# Designing a minibinder against YtrA

The surface this binder covers on YtrA, an HTH-type transcriptional repressor from Pirellulaceae, runs across helices, strands and loops, mixing nonpolar side chains with charged ones. The binder is a helical protein of 67 residues that meets it mainly through helices 2 and 3.

Target sequence: MFFSIDPSGDVAIYEQIVRQVKLAVADGVLVGGQMVPSVRQLASDLAINPNTIARAYTELQSDLVLEPLRGRGMIVRRDAITRCTKARNSLVADAVRRAMADALSGGMTADDLRTIFELELAKQSGSSAPVASENGSDSASGGQSPSPDDSASGSSG

Starting binder: PPPRRGLTPAQWAAELERIAREAGSSDDARADAIDEIFEVYAEMKEEGYSEEVLAAFMRAMQPFINQ

Co-folded model of the target and the binder:
């Protein structure tokens, strides 16, 4: 299990762990029935306070993503994939919303945002869409035709 | 060692509190205690406690976990 933790970021470390486990399940990197590392092992591997790991695991259990299994520690629930796929979609949507809000509060107009969004969509879609058999599988999921545009949100302030 | 079995809810809570109280102060000792707490939750799950009740026990352990 690989984590990328930013201790200086805006998101609390335990929340970063929760998000990354949910994304790993949604992406099939973690599968139902698979064990996650013990609190001791993960705290050692990441050099993070074990209480932070415990808080993350407790939240994942409460979210019905992990469950305790005797002699196995914490395992991924077999029905976690549905919850984690929804969580991934929500996390992506929230990231887009935050980026739009930051841009508008910083003075960018809605028309500028639409333009950027259309251009970015076009870049990512255009680089993969015309050649489905050749490199469609290599493109990121955002490879739709238009990529940056100013239509991602309404008018600026 | 054999799993704990047949405890009342109060006895399960006492077991969890004992593990927290007897935990050593080093990060390794705390991590081991927390891993044992998760093992107790697994034993409770085998006894038939629902996810909702397990979550309530987990919330009761938050003061120890958030130390």
């Amino acid at each position: 299990m690989f984590f990328s933790i930013d201790p200086s970021g805006d998101v609390a470390i335990y929340e970063q762990i929760v998000r990354q486990v949910k994304l790993a399940v949604a992406d099939g990197v973690l599968v139902g029935g698979q064990m996650v590392p013990s609190v001791r092992q993960l705290a050692s591997d990441l050099a993070i306070n074990p209480n932070t790991i415990a808080r993350a695991y407790t939240e994942l259990q409460s979210d019905l993503v992990l469950e305790p299994l005797r002699g196995r520690g914490m395992i991924v629930r077999r029905d976690a994939i549905t919850r984690c796929t929804k969580a991934r979609n929500s996390l992506v949507a929230d990231a887009v919303r935050r980026a739009m809000a930051d841009a508008l509060s910083g003075g960018m107009t809605a028309d500028d945002l639409r333009t950027i969004f259309e251009l970015e969509l076009a870049k990512q879609s255009g680089s993969s869409a015309p050649v489905a058999s050749e490199n469609g599988s290599d493109s990121a999921s955002g490879g739709q035709s238009p990529s940056p545009d100013d239509s991602a949100s309404g008018s600026s302030g | 060692p054999p799993p704990r079995r047949g405890l009342t809810p109060a006895q399960w809570a006492a077991e969890l509190e004992r593990i927290a109280r007897e935990a050593g102060s080093s990060d390794d000792a705390r991590a081991d205690a927390i891993d044992e707490i998760f093992e107790v939750y697994a034993e409770m799950k085998e006894e038939g406690y629902s996810e909702e009740v397990l979550a309530a026990f987990m919330r009761a352990m938050q003061p120890f976990i958030n130390q």

All structures and binding outcomes here are computed rather than measured. Each trial makes substitutions in the best binder so far, called the parent, and only those that improve on it are carried forward.

## Trial 1: R30Y and F57Q

Is the version with R30Y and F57Q a better binder than the starting design?

Prediction: Yes, far better, and it becomes the parent. Binder Arg30 hydrogen-bonds to target Asn51, whereas Tyr30 lies against target Pro50, Asn51 and Ala54. The ring may cover this patch better, but F57Q could also contribute, although neither residue at position 57 steadily touches the target.

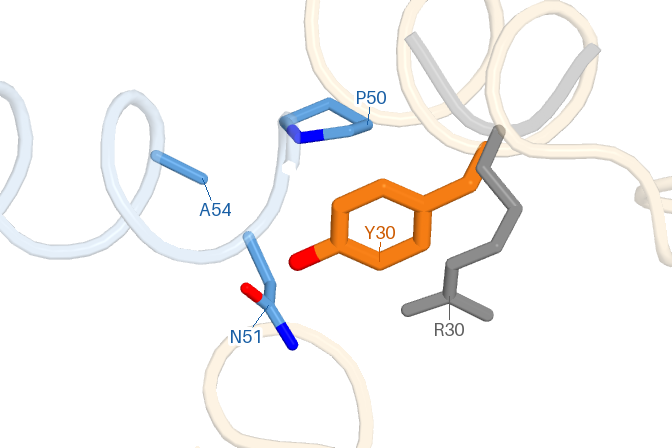
R30Y beside target Pro50, Asn51 and Ala54, with the old side chain gray, the new one orange and target residues blue. In every panel, a dashed line is a polar contact in that particular model; a bond that most other predictions lack is treated as absent in the text.

## Trial 2: E39R, Y41F and E46T

Could E39R, Y41F and E46T boost binding?

Prediction: No, binding likely falls sharply. Binder Glu39 loses its contact with target Arg70 and its hydrogen bond to the target Gly71 backbone, while E46T removes a salt bridge to Arg70. Binder Phe41 rests against target Pro68, probably too little compensation for removing two acids beside an arginine.

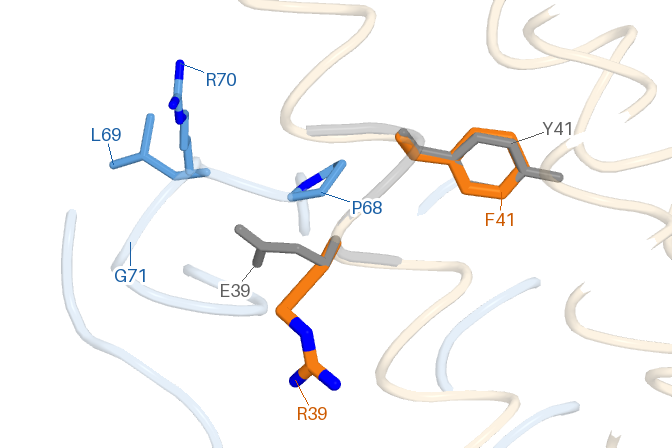
E39R and Y41F beside target Pro68, Arg70 and Gly71.

## Trial 3: A31Q, E43I and I65G

Do A31Q, E43I and I65G reduce binding?

Prediction: Yes, greatly, and no reliable bound arrangement emerges. The parent's Ala31 nestles among target Val39, Arg40 and Pro50, its Glu43 touches target Arg70, and its Ile65 touches target Ala54. Glutamine may crowd the first site and glycine may loosen helix 3, but their effects cannot be separated.

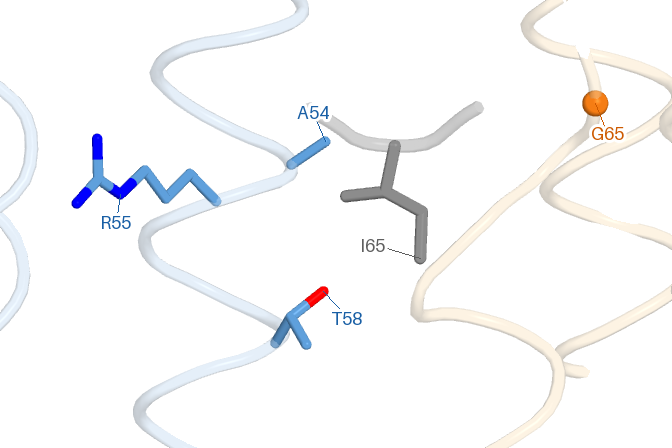
I65G overlaid on the parent's pose, near target Ala54, Arg55 and Thr58.

## Trial 4: D27M and K45H

Do D27M and K45H compromise binding relative to the parent?

Prediction: Yes, they weaken it. Binder Met27 touches target Pro50, as the aspartate does. Binder His45 meets target Glu67 and hydrogen-bonds to the target Pro68 backbone, but lacks lysine's salt bridge to Glu67. That charge pair may be worth more than the new contacts.

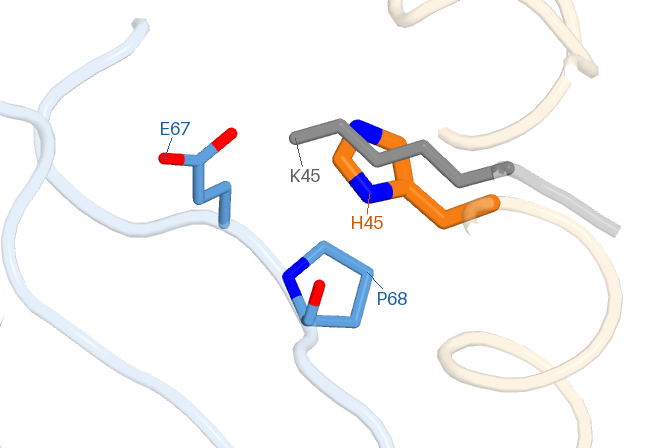
K45H beside target Glu67 and Pro68.

## Trial 5: M58Y and I65V

Is the combination of M58Y and I65V beneficial, detrimental or neutral?

Prediction: Detrimental. In binder helix 3, Tyr58 keeps target Thr58 but exchanges target Gln61 for Ser62. Binder Val65 keeps target Ala54, adding target Arg55 and a backbone hydrogen bond to Asn51. Elsewhere, binder Ile34 leaves target Val39. These mixed changes do not clearly explain the decline.

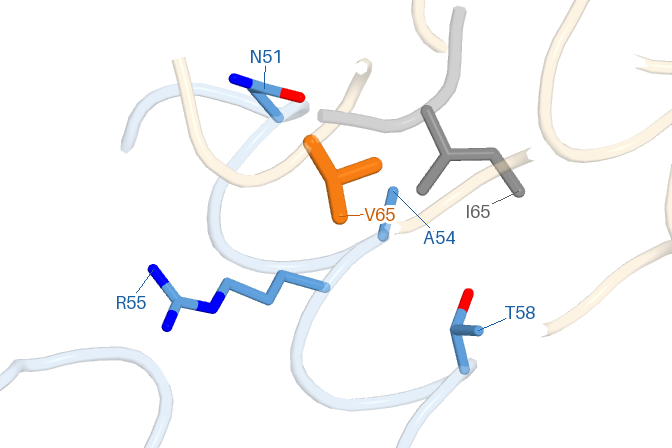
I65V beside target Asn51, Ala54 and Arg55.

## Trial 6: E39W and E46L

How do E39W and E46L alter recognition of the target?

Prediction: Recognition worsens greatly. Binder Trp39 spreads over target Leu69, Arg70 and Gly71 without glutamate's hydrogen bond, and E46L removes the salt bridge to Arg70. Nonpolar bulk seems a poor replacement for acids along this target loop.

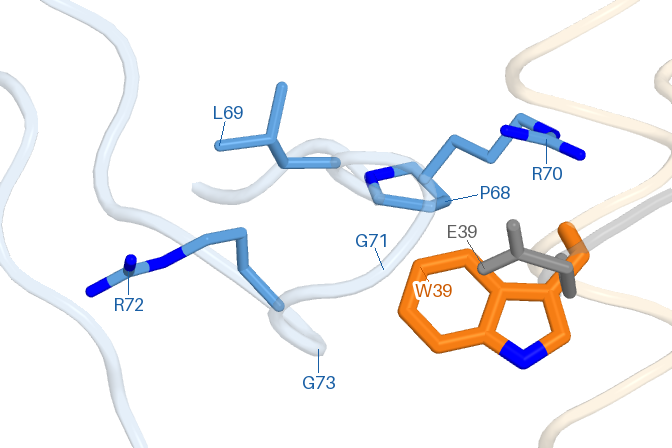
E39W beside target Leu69, Arg70 and Gly71.

## Trial 7: Y30W, D32L and E39K

Do Y30W, D32L and E39K make a better binder than the parent?

Prediction: No, a much poorer one. Binder Trp30 keeps target Pro50 and hydrogen-bonds to Asn51, but leaves Ala54. Binder Leu32 touches target Arg40 without aspartate's salt bridge, and binder Lys39 loses hold of target Arg70 and Gly71. Losing negative charge near both arginines is a plausible cause.

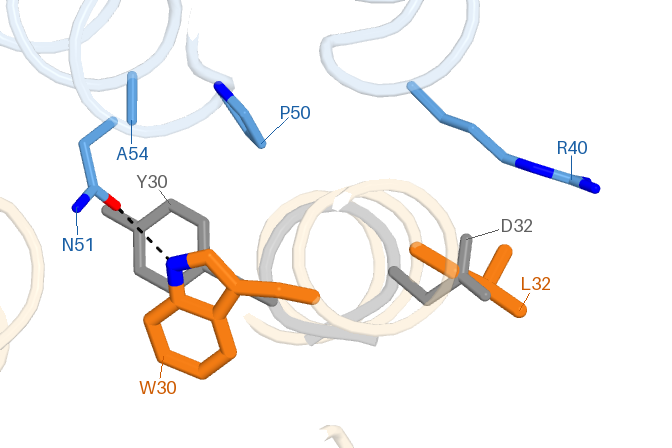
Y30W and D32L beside target Arg40, Pro50 and Asn51.

## Trial 8: F38R and E39L

Could F38R and E39L strengthen binding?

Prediction: No, they likely weaken it severely, and the binder cannot be placed with confidence. The parent's Phe38 sits against target Val39, Tyr57 and Met74, a hydrophobic patch probably unsuited to arginine. Leucine at binder position 39 also cannot supply glutamate's hydrogen bond to target Gly71.

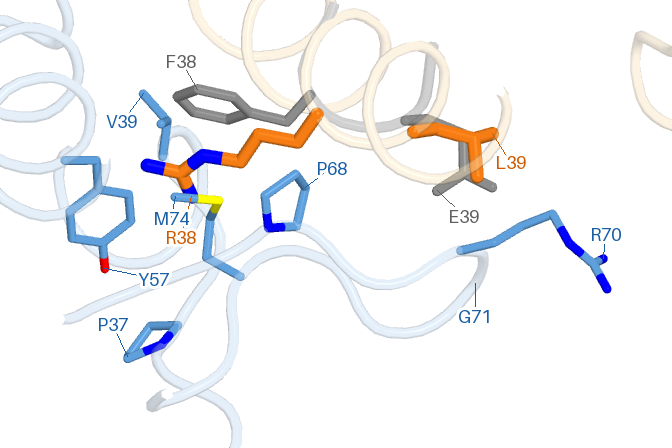
F38R and E39L overlaid on the parent's pose, near target Val39, Tyr57, Arg70 and Met74.

## Trial 9: D27V, A31R and K45F

Do D27V, A31R and K45F reduce binding?

Prediction: Yes, greatly, and the binder docks differently. Binder position 27 loses target Pro50, position 45 loses its salt bridge to target Glu67, and binder Arg31 meets target Leu121, outside the original site. Arginine may be too large and too positive for alanine's place beside target Arg40.

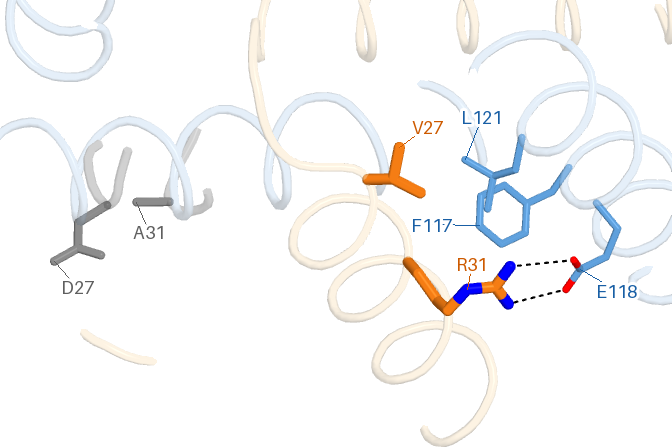
A31R and D27V with the parent overlaid on the new pose, near target Phe117, Glu118 and Leu121.

## Trial 10: Y30Q and M58Y

Do Y30Q and M58Y compromise binding?

Prediction: No, they improve it, giving the new parent. Binder Gln30 only grazes target Pro50 and Asn51, where tyrosine packs. Binder Tyr58 keeps methionine's contacts with target Thr58 and Gln61 and adds Ser62. Unlike in trial 5, the tyrosine retains Gln61, so its value may depend on the accompanying substitution.

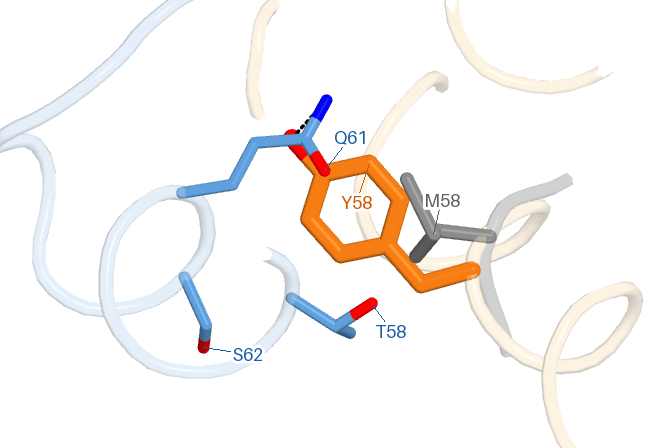
M58Y beside target Thr58, Gln61 and Ser62.

## Trial 11: D28W, E39I and Y41T

Which label fits D28W, E39I and Y41T together: beneficial, detrimental or neutral?

Prediction: Detrimental. Binder Trp28 touches target Arg40 but forfeits the salt bridge, binder Ile39 loses target Arg70 and Gly71, and binder Thr41 keeps target Pro68 but not Gln61. The missing acids again offer a likely explanation.

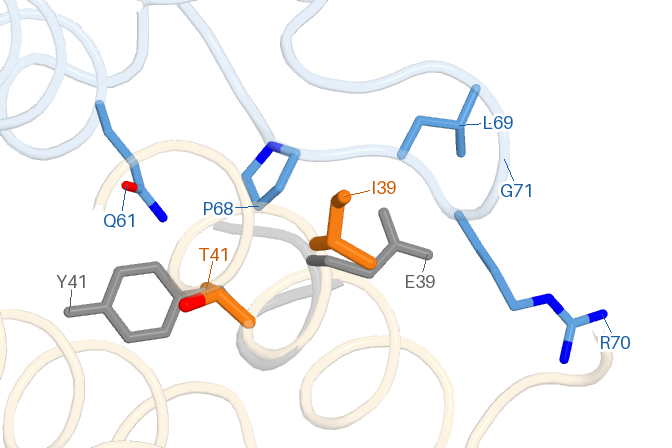
E39I and Y41T beside target Gln61, Pro68, Arg70 and Gly71.

## Trial 12: D35L and F64N

How do D35L and F64N change recognition of the target?

Prediction: Recognition becomes far worse. The parent's Asp35 touches target Ser38 and hydrogen-bonds to the backbone of target Val39 and Arg40, while its Phe64 makes a backbone hydrogen bond to target Asn51. Neither replacement holds a lasting contact. Leucine's side chain cannot accept hydrogen bonds, which may explain much of the loss.

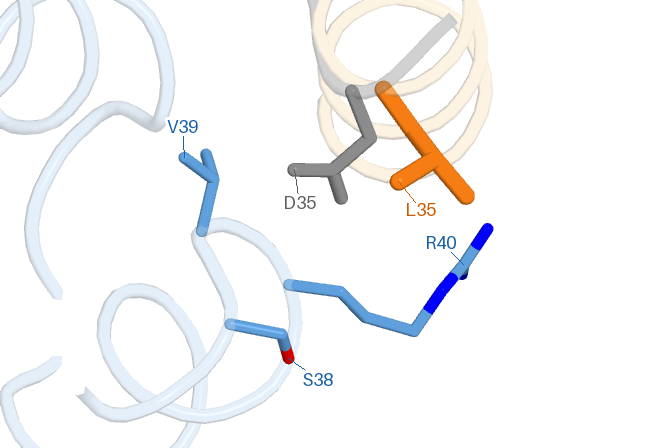
D35L beside target Ser38, Val39 and Arg40.

## Trial 13: A13E, A55S and I65V

Is the version with A13E, A55S and I65V a better binder than the parent?

Prediction: Yes, and it becomes the parent. Binder positions 13 and 55, in helices 1 and 3, have no stable target contact before or after. Binder Val65 keeps target Ala54 and Arg55 but loses Thr58. Elsewhere, binder Phe38 gains target Pro68, and binder Gln57 hydrogen-bonds to target Gln61. The fit may shift favorably, but the substituted residues' own contacts do not explain the gain.

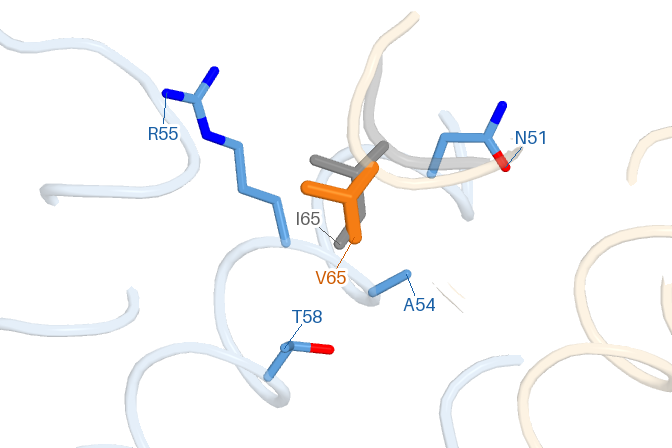
I65V beside target Ala54, Arg55 and Thr58.

## Trial 14: G6F and F38N

Could G6F and F38N boost binding?

Prediction: No, binding likely drops steeply. Binder loop position 6 engages the target in neither form. Binder Phe38 touches target Val39, Tyr57, Gln61, Pro68 and Met74, of which asparagine keeps only Pro68. A small polar side chain probably leaves this largely hydrophobic site underfilled.

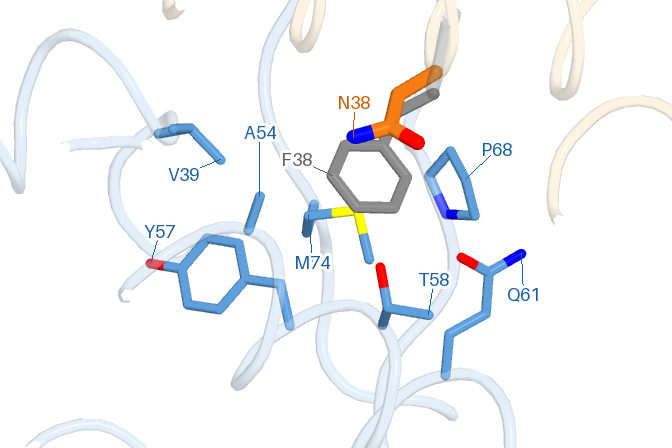
F38N beside target Val39, Tyr57, Pro68 and Met74.

## Trial 15: Y58E and F64V

Do Y58E and F64V reduce binding?

Prediction: Yes, by a wide margin. Binder Tyr58 covers target Thr58, Gln61 and Ser62, whereas glutamate merely brushes Ser62. Binder Val64 packs against and makes a backbone hydrogen bond to target Asn51, which phenylalanine only skims. That gain apparently cannot offset losing both rings from helix 3.

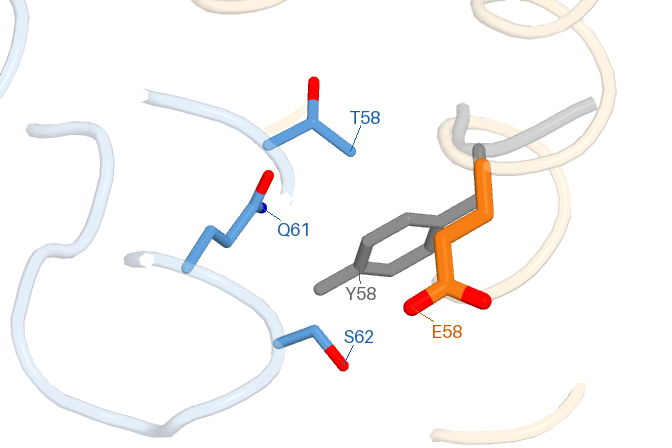
Y58E beside target Thr58, Gln61 and Ser62.

## Trial 16: I34L, Y41V and E46Y

Do I34L, Y41V and E46Y compromise binding?

Prediction: Yes, they weaken it. Binder Leu34 keeps target Val39, Pro50 and Ala54 and adds Asn51, while binder Val41 still meets target Pro68. Binder Tyr46 touches target Arg70 without glutamate's salt bridge, perhaps the costliest change.

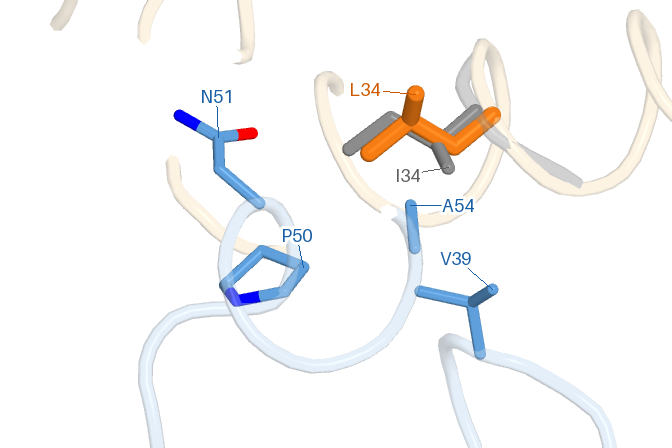
I34L with the parent overlaid on the new pose, near target Val39, Pro50, Asn51 and Ala54.

## Trial 17: A31G, I34N and Q67Y

Are A31G, I34N and Q67Y together beneficial, detrimental or neutral?

Prediction: Strongly detrimental. Binder Gly31 scarcely reaches alanine's partners, target Val39, Arg40 and Pro50. Binder Asn34 loses target Pro50 while hydrogen-bonding to Asn51, and Q67Y removes the binder's faint terminal contact with Asn51. Poorer nonpolar packing and a more flexible helix 2 may both contribute.

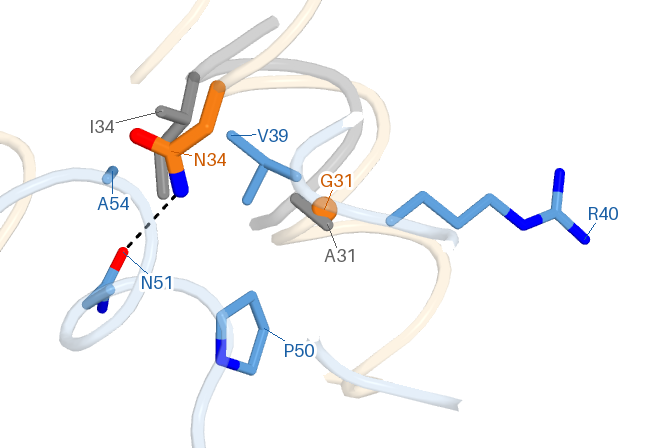
I34N and A31G beside target Val39, Arg40, Pro50 and Asn51.

## Trial 18: S26G and F38N

How do S26G and F38N affect recognition of the target?

Prediction: Recognition deteriorates sharply, leaving no dependable model of the complex. The parent's Ser26 lies in a loop without a steady target partner. As in trial 14, suspicion falls on removing the Phe38 ring from target Val39, Tyr57 and Met74.

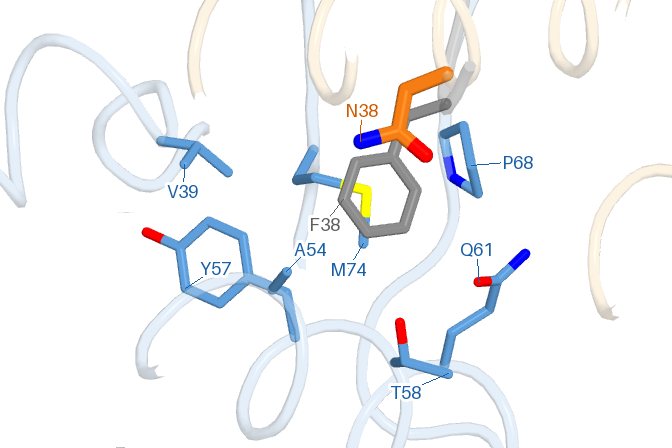
F38N overlaid on the parent's pose, near target Val39, Tyr57 and Met74.

## Trial 19: Q30I and F38L

Do Q30I and F38L make a better binder than the parent?

Prediction: No, a far poorer one, whose placement is uncertain. The parent's Gln30 only brushes target Pro50 and Asn51, while its Phe38 is extensively packed. Leucine may be too small to replace the ring despite being hydrophobic, though Q30I could share responsibility.

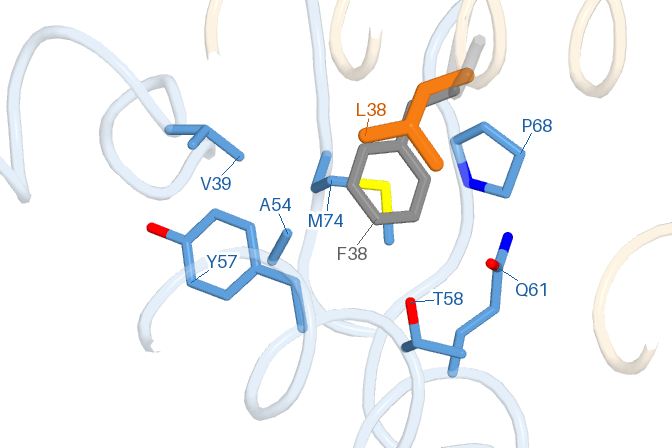
F38L beside target Val39, Tyr57, Pro68 and Met74.

## The final design and what YtrA wants

The best design comes from trial 13 and is predicted to bind far better than the start. It differs by A13E, R30Q, A55S, F57Q, M58Y and I65V.

Final binder: PPPRRGLTPAQWEAELERIAREAGSSDDAQADAIDEIFEVYAEMKEEGYSEEVLSAQYRAMQPFVNQ

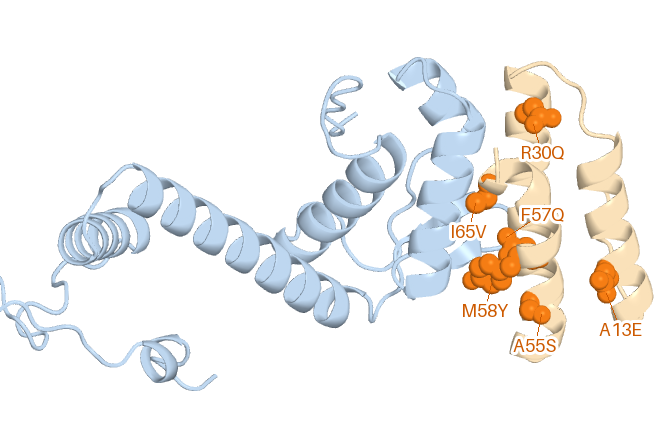
The final complex, with the target pale blue, the binder pale orange and side chains that differ from the start as orange spheres.

Because every trial combines substitutions, preferences at single positions are inferences. The predictions favor a nonpolar center on binder helix 2: small Ala31 and hydrophobic Ile34 against target Val39 and Pro50, and aromatic Phe38 against target Val39, Tyr57 and Met74.

Around that center, they favor matched charges and hydrogen bonds. Binder Asp28 and Asp32 pair with target Arg40, binder Glu46 with target Arg70, and binder Lys45 with target Glu67, while binder Asp35 and Glu39 hydrogen-bond to the target backbone. On binder helix 3, Tyr58 and Val65 suit the facing target helix in the final design, although the same pair fares worse in an earlier background.

The predictions disfavor replacing the interface acids with nonpolar or positive side chains, putting a long side chain or glycine at binder position 31, and giving up the aromatic ring at binder position 38.